Client: The site on my target, the protein transport protein SEC31 from leotiomyceta, is largely helical, with acidic and basic side chains mixed among nonpolar ones. How does a minibinder satisfy those charges and still fit closely?

Target: MAGPPMGGPPPAAQPTPPPPRAAAPPPKPRHPAGDRSHIPANAQRMVDVLSQDMQRVASKAPQNFAPQVKDTQKRLNLLFDHLNNEELVKPATIDQLNQLAEAIAGKNYDLAQQIQVDVQKNKTEECGNWMVGVKRLISMSKATP

Starting binder: SAERERVLRWIDELAKEFPNPSERDFVRDYKFVIRGAKSDAEIREEERELREVAREMKALRAA

The predicted pose of the binder on its target:
């Protein structure tokens, strides 16, 4: 049996224990994954078009492609979460992604691919783990007339 | 980092296990994710995720 904590800190010896770092500003609270209620107006068109196209592609995909479809949807959801939290993706990149979405809507998959490659090449730090979802959606969309 | 190089090589080997070109491209695309990862912890998490996805892809292919 351990004895009582007789060596506990003397109560009068603590005018200030080192405080939790209240001086450091807290990180901005994130909206939960899946929330779409804070998408900026300048990104809403891209989110709508990509979501609709992903749903169309998923509805027509062969059953043996289910893991790829699921992963592609997950990667797109990461992008949408970033947009909903106004993080990582900068306004110039949002503009390019809107143009990419319009290219998909117009079935101009060559243009969509060109924009995707340009963003990935020139905006590498913003692409993270979501751009692979955009790349795959373009390919799947092209293959799903 | 050595972890990044290990996983990039592993992805190249994993892709060879998929005869379908679209499956191979799916696997190889993870190299973009690995190259962009900011830490070994992120690299290991993405490796774990790809292992799971690849296992599911193989299960749907196998009789």

Consultant: The structures here are models, so every effect on binding is a prediction too. The starting binder meets the site with its second and third helices. It is the current lead until a design beats it, and only then do replacements carry forward. Residues we discuss up to position 61 are the binder's; higher numbers are the target's.

Client: What are E23I, Y30L and E56V together likely to do to binding?

Consultant: Likely diminish it. Leucine cannot make Y30's hydrogen bonds to the target's D71 and R75, and hardly reaches either. I23 gains contact with F65 and V56 stays against P67, but F26 loses its backbone hydrogen bond to R136.

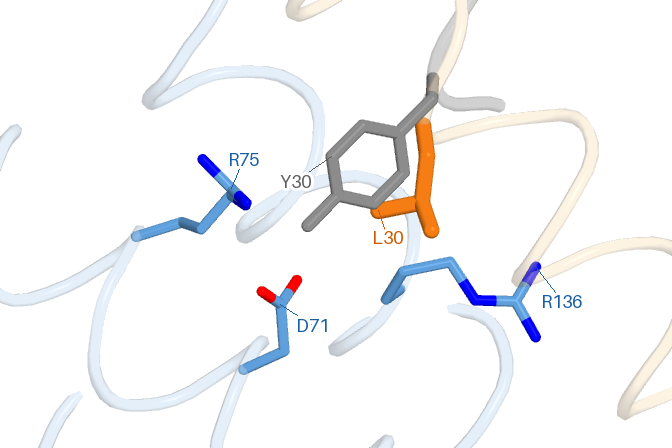
Y30L beside the target's D71, R75 and R136, with the old side chain gray, the new one orange and target residues blue. The close-ups each come from a single predicted structure, whose polar contacts are dashed; the description keeps to bonds found in a majority of the models.

Client: How does a design with F26G, E46D and E49Q look?

Consultant: Very poor; predicted binding deteriorates sharply. Glycine removes the helix 2 ring that lies against the target's Q68, D71 and R136. On helix 3, the shorter D46 loses the salt bridge to R75, and neutral Q49 loses the one to K74.

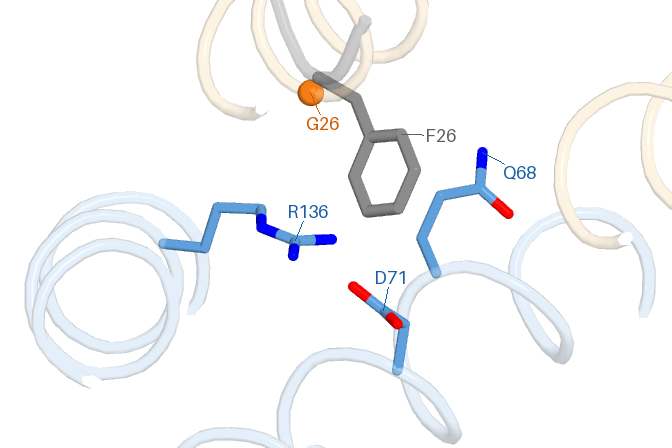
F26G with the target's Q68, D71 and R136.

Client: Is the effect of F26M, E49D and E56P on affinity positive, negative or null?

Consultant: Strongly negative, as modelled. Methionine keeps Q68 and R136 but loses D71 and the backbone hydrogen bond. D49 still pairs with K74. P56 still meets P67, though proline may distort helix 3.

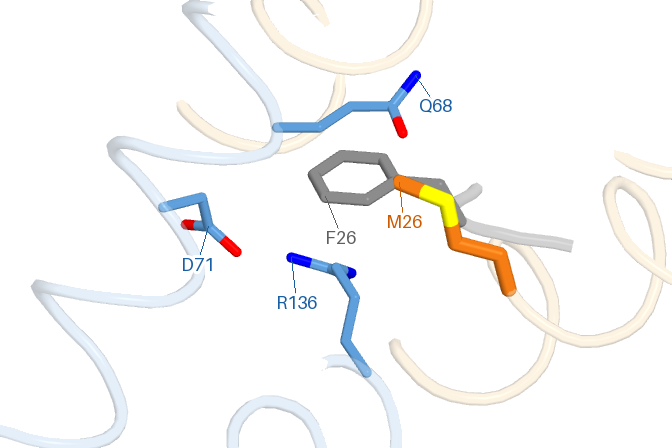
F26M with the target's Q68, D71 and R136.

Client: What should I expect from S22D, E46D and L60M?

Consultant: Weaker predicted binding. D22 moves against the target's F65, and M60 covers N64 and P67 as leucine does. But aspartate at 46 again seems too short for R75, and D29 loses its salt bridge to R136.

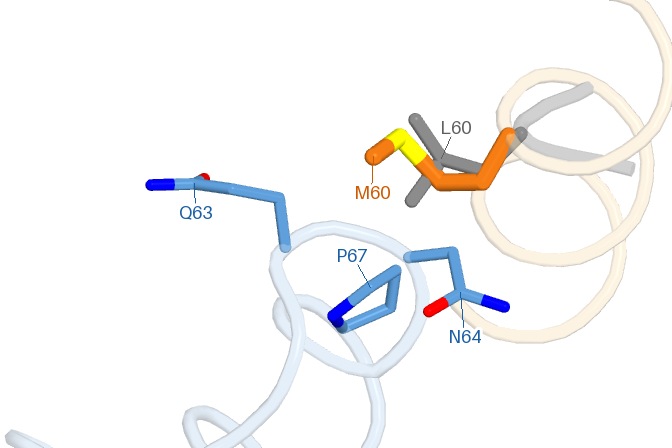
L60M with the target's Q63, N64 and P67.

Client: How do S22N, F26L and D29S look for binding?

Consultant: Poor; computed binding declines. S29 offers a hydrogen bond to R136 where aspartate pairs with both K135 and R136. L26 trades R136 for P67. New links from N22 to Q68 and E56 to K70 apparently fall short of compensating.

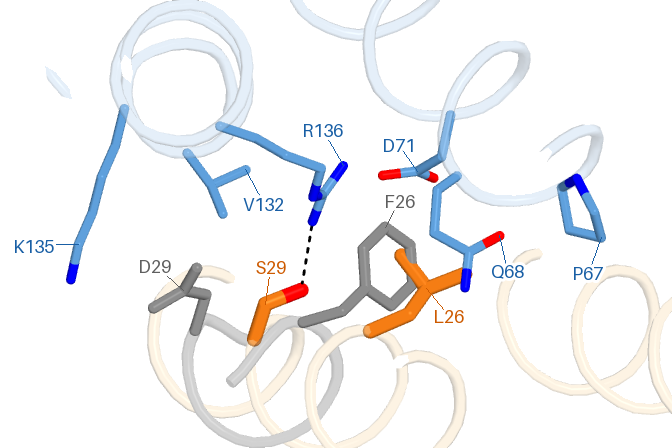
F26L and D29S with the target's Q68, D71, K135 and R136.

Client: Do Y30F, F32Y and E56G move affinity up, down or neither?

Consultant: Essentially neither, in the prediction, so the current lead stays. F30 rests against D71 without tyrosine's hydrogen bonds, Y32 keeps Q120 and K135, and G56 all but leaves P67. Those hydrogen bonds and the side chain at 56 may be dispensable.

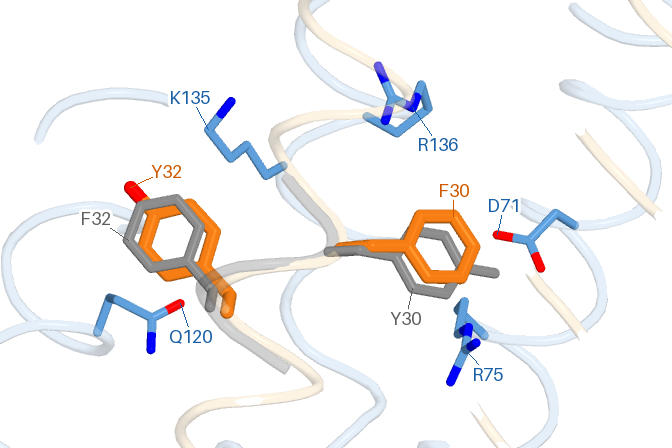
Y30F and F32Y with the target's D71, R75, Q120 and K135.

Client: What are Y30H, F32W and V33I likely to do?

Consultant: Likely little, leaving the current lead in place. The larger W32 adds contact with the target's V132, and I33 adds R75. Meanwhile H30 only grazes the target and D29 loses its R136 salt bridge, so gains and losses may cancel.

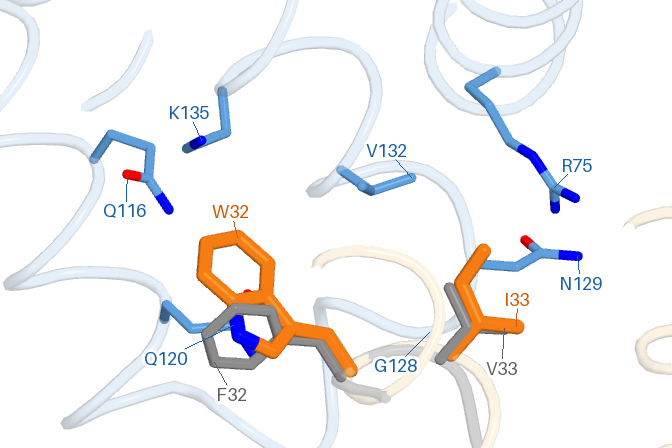
F32W and V33I with the target's R75, Q120, V132 and K135.

Client: How about F26Y, E46P and M57Y?

Consultant: Very poor; predicted binding falls steeply. The model cannot place this binder reliably, so there are no new contacts to interpret. Proline removes R75's acidic partner and may disrupt helix 3, while either tyrosine could crowd the region around Q68.

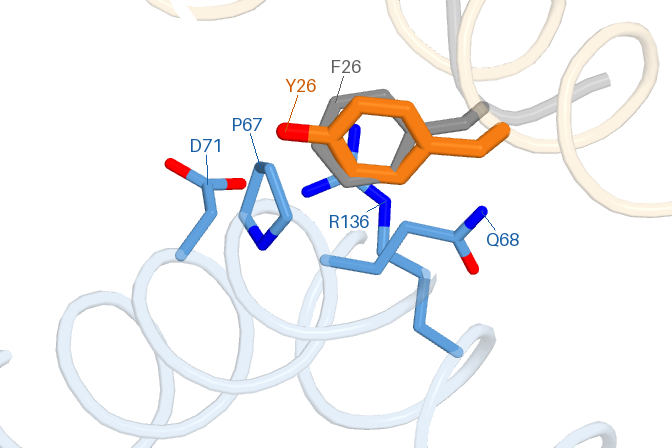
F26Y with the target's P67, Q68, D71 and R136.

Client: Is the effect of E23L, F26N and L60M positive, negative or null?

Consultant: Strongly negative, by prediction. L23 gains contact with F65 and Q68, and M60 trades N64 for Q63. Small, polar N26 keeps the backbone bond to R136 but loses D71, and Y30 lets go of R75. That backbone bond seems insufficient to rescue the design.

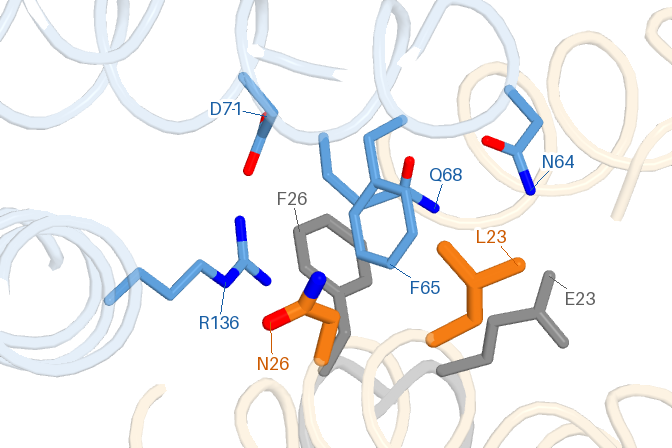
F26N and E23L with the target's F65, Q68, D71 and R136.

Client: What are E23D, G36T and D40E likely to do to binding?

Consultant: Likely enhance it, and this design becomes the current lead. The shorter D23 hydrogen-bonds to Q68, which glutamate only brushes. T36 lightly meets T124 and G128, while F32 leaves K135 to settle against T124, C127 and G128. E40 makes no lasting contact. Both the new bond and the reseated ring may contribute.

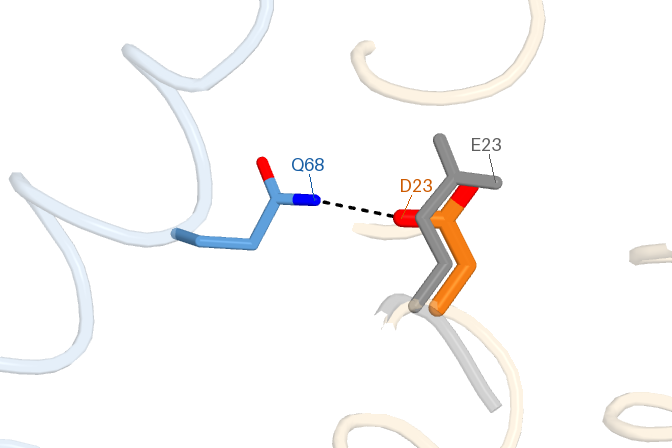
E23D with the target's Q68.

Client: On that new lead, how do D23R, D29S and E46K look?

Consultant: Very poor; modelled binding deteriorates greatly, and no dependable placement emerges. The replacements remove the acidic partners of the target's Q68, K135, R136 and R75. Lysine at 46 would also face a like charge in R75, so repulsion is plausible.

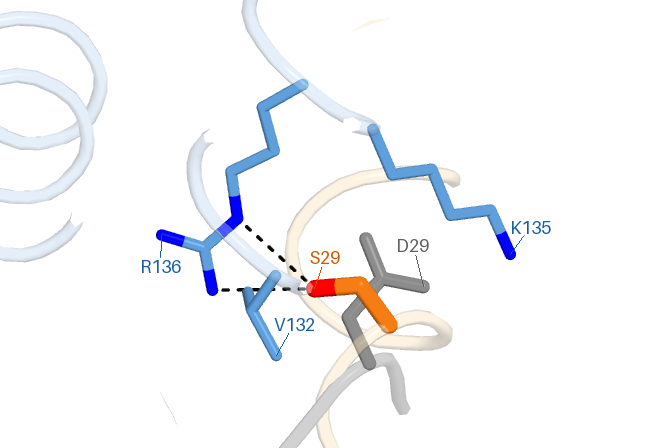
D29S with the target's V132, K135 and R136.

Client: Which way do S22D, F26W and K38I move affinity?

Consultant: Downward, in the model. W26 meets the same target residues as phenylalanine, and neither D22 nor I38 holds a contact. D25 gains a backbone bond to R136, but D23 loses Q68 and F32 loses G128. The bulkier ring may nudge helix 2.

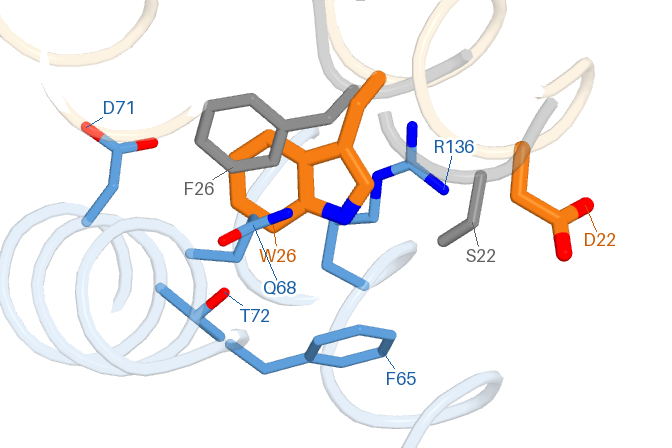
F26W and S22D with the target's F65, Q68, D71 and R136.

Client: What is the likely result of F32V, M57R and L60Q?

Consultant: Much weaker predicted binding. Valine seems too small to span F32's patch of Q120, T124, C127 and G128, and only skims Q120. R57 takes up a hydrogen bond to N64's backbone, but R61 loses its own, and Q60 retains only P67.

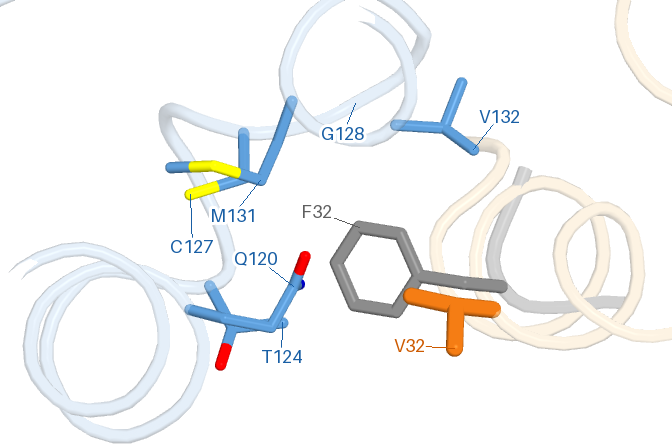
F32V with the target's Q120, T124, C127 and G128.

Client: How do F32Y, M57R and R61L look?

Consultant: Poor; predicted binding drops. Y32 keeps Q120 and C127 but loses T124 and G128. R57 bonds to N64's backbone while giving up P67, and leucine cannot make R61's hydrogen bond. Since an earlier design tolerates Y32, the helix 3 replacements may be responsible, though the ring's surroundings now differ.

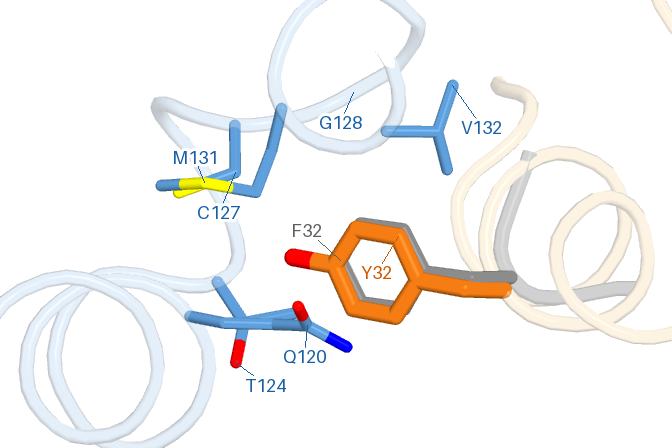
F32Y with the target's Q120, T124, C127 and G128.

Client: Is the effect of R28E, Y30F and V53I positive, negative or null?

Consultant: Positive, as computed, making this the current lead. The longer I53 rests against the target's D71, and R61 gains F65. F30 gives up the hydrogen bonds to D71 and R75, and F32 loses G128. E28 has no lasting contact, though its charge might suit the basic residues of the site. No single replacement can take the credit.

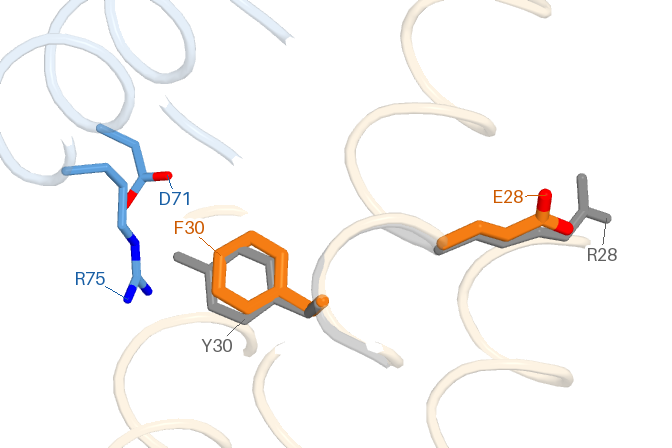
Y30F and R28E with the target's D71 and R75.

Client: From there, what are F26I, D29N and F32I likely to do?

Consultant: Likely diminish binding greatly. I26 loses D71, and I32 keeps only a faint touch on Q120, suggesting that branched chains substitute badly for these flat rings. Neutral N29 reduces the K135 and R136 salt bridges to a hydrogen bond with K135.

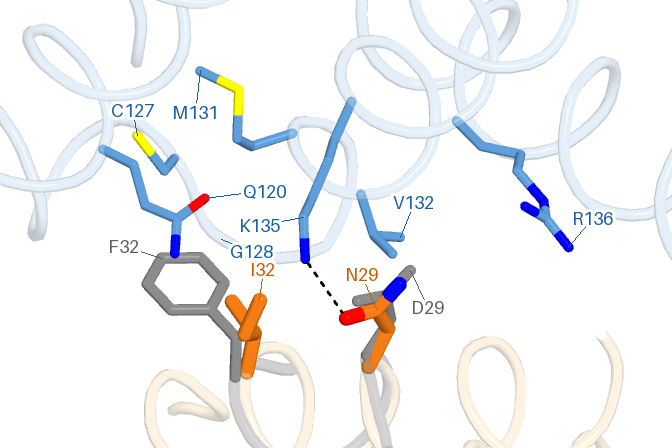
F32I and D29N with the target's Q120, C127, K135 and R136.

Client: How does reverting with D23E, F30Y and T36G look?

Consultant: Very poor; predicted binding falls sharply. Y30 regains its hydrogen bonds to D71 and R75, but E23 loses the one to Q68. With glycine at 36, F32 also leaves T124 and C127, hinting that threonine helps seat the ring. R61 loses its bond to N64 too.

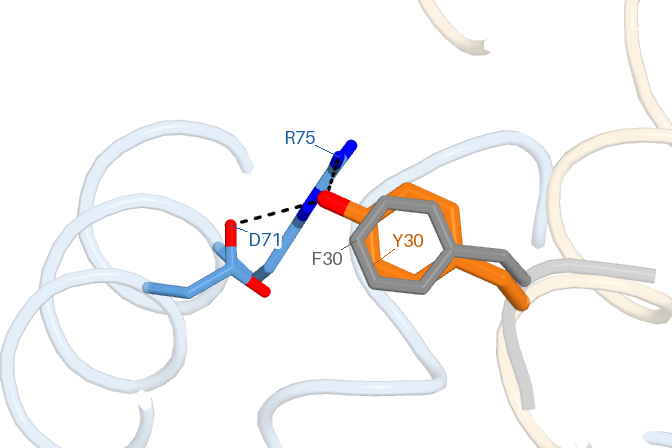
F30Y with the target's D71 and R75.

Client: Do F32L, V33M and E56I raise affinity, lower it or leave it alone?

Consultant: They lower it greatly in the prediction, and the binder shifts on the target. L32 leaves its patch for V117, M33 moves from N129 and V132 to Q120, and I56 from P67 to F65 and R136. D29 loses its R136 salt bridge. Losing the ring at 32 may help unseat the binder.

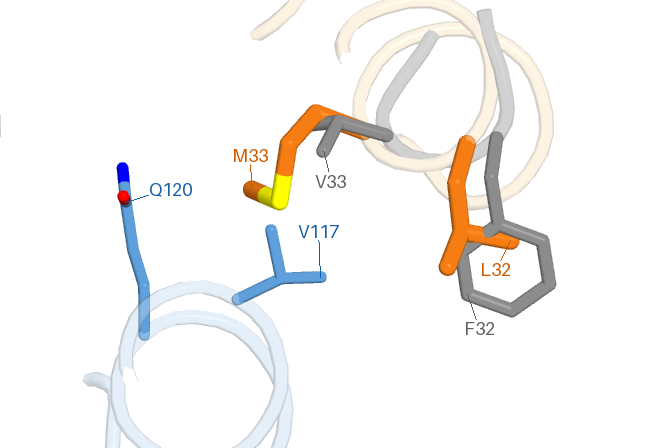
F32L and V33M with the target's V117 and Q120, the old binder laid onto the new pose.

Client: Which design is best overall?

Consultant: The one carrying E23D, G36T and D40E plus R28E, Y30F and V53I. Its modelled interface is confident, and it is predicted to bind far better than the start.

Final binder: SAERERVLRWIDELAKEFPNPSDRDFVEDFKFVIRTAKSEAEIREEERELREIAREMKALRAA

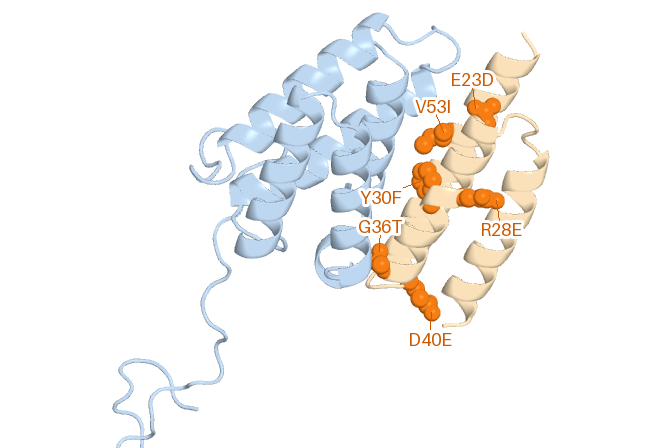
The final complex, with the target pale blue, the binder pale orange and side chains that differ from the start as orange spheres.

Client: So what does this target want from a binder?

Consultant: The replacements come in groups, so individual roles are inferences. On binder helix 2, the predictions favor phenylalanine at 26 against the target's Q68, D71 and R136; every design replacing it fares worse. They favor an aromatic ring at 32, best supported as phenylalanine against Q120, T124 and C127, with threonine nearby at 36 and valine or isoleucine at 33 against N129 and V132. Position 30 does not seem to need a hydroxyl.

They also favor well-placed acids: D23 for Q68, D29 for K135 and R136, E46 for R75, and E49 for K74 and R75. Further along helix 3, nonpolar I53 meets D71, M57 and L60 cover P67, and R61 bonds to N64's backbone, while position 56 looks less demanding.

The predictions argue against small or aliphatic side chains at 26 and 32, neutralizing D29, shortening E46 or reversing its charge, arginine at 57, and proline within helix 3.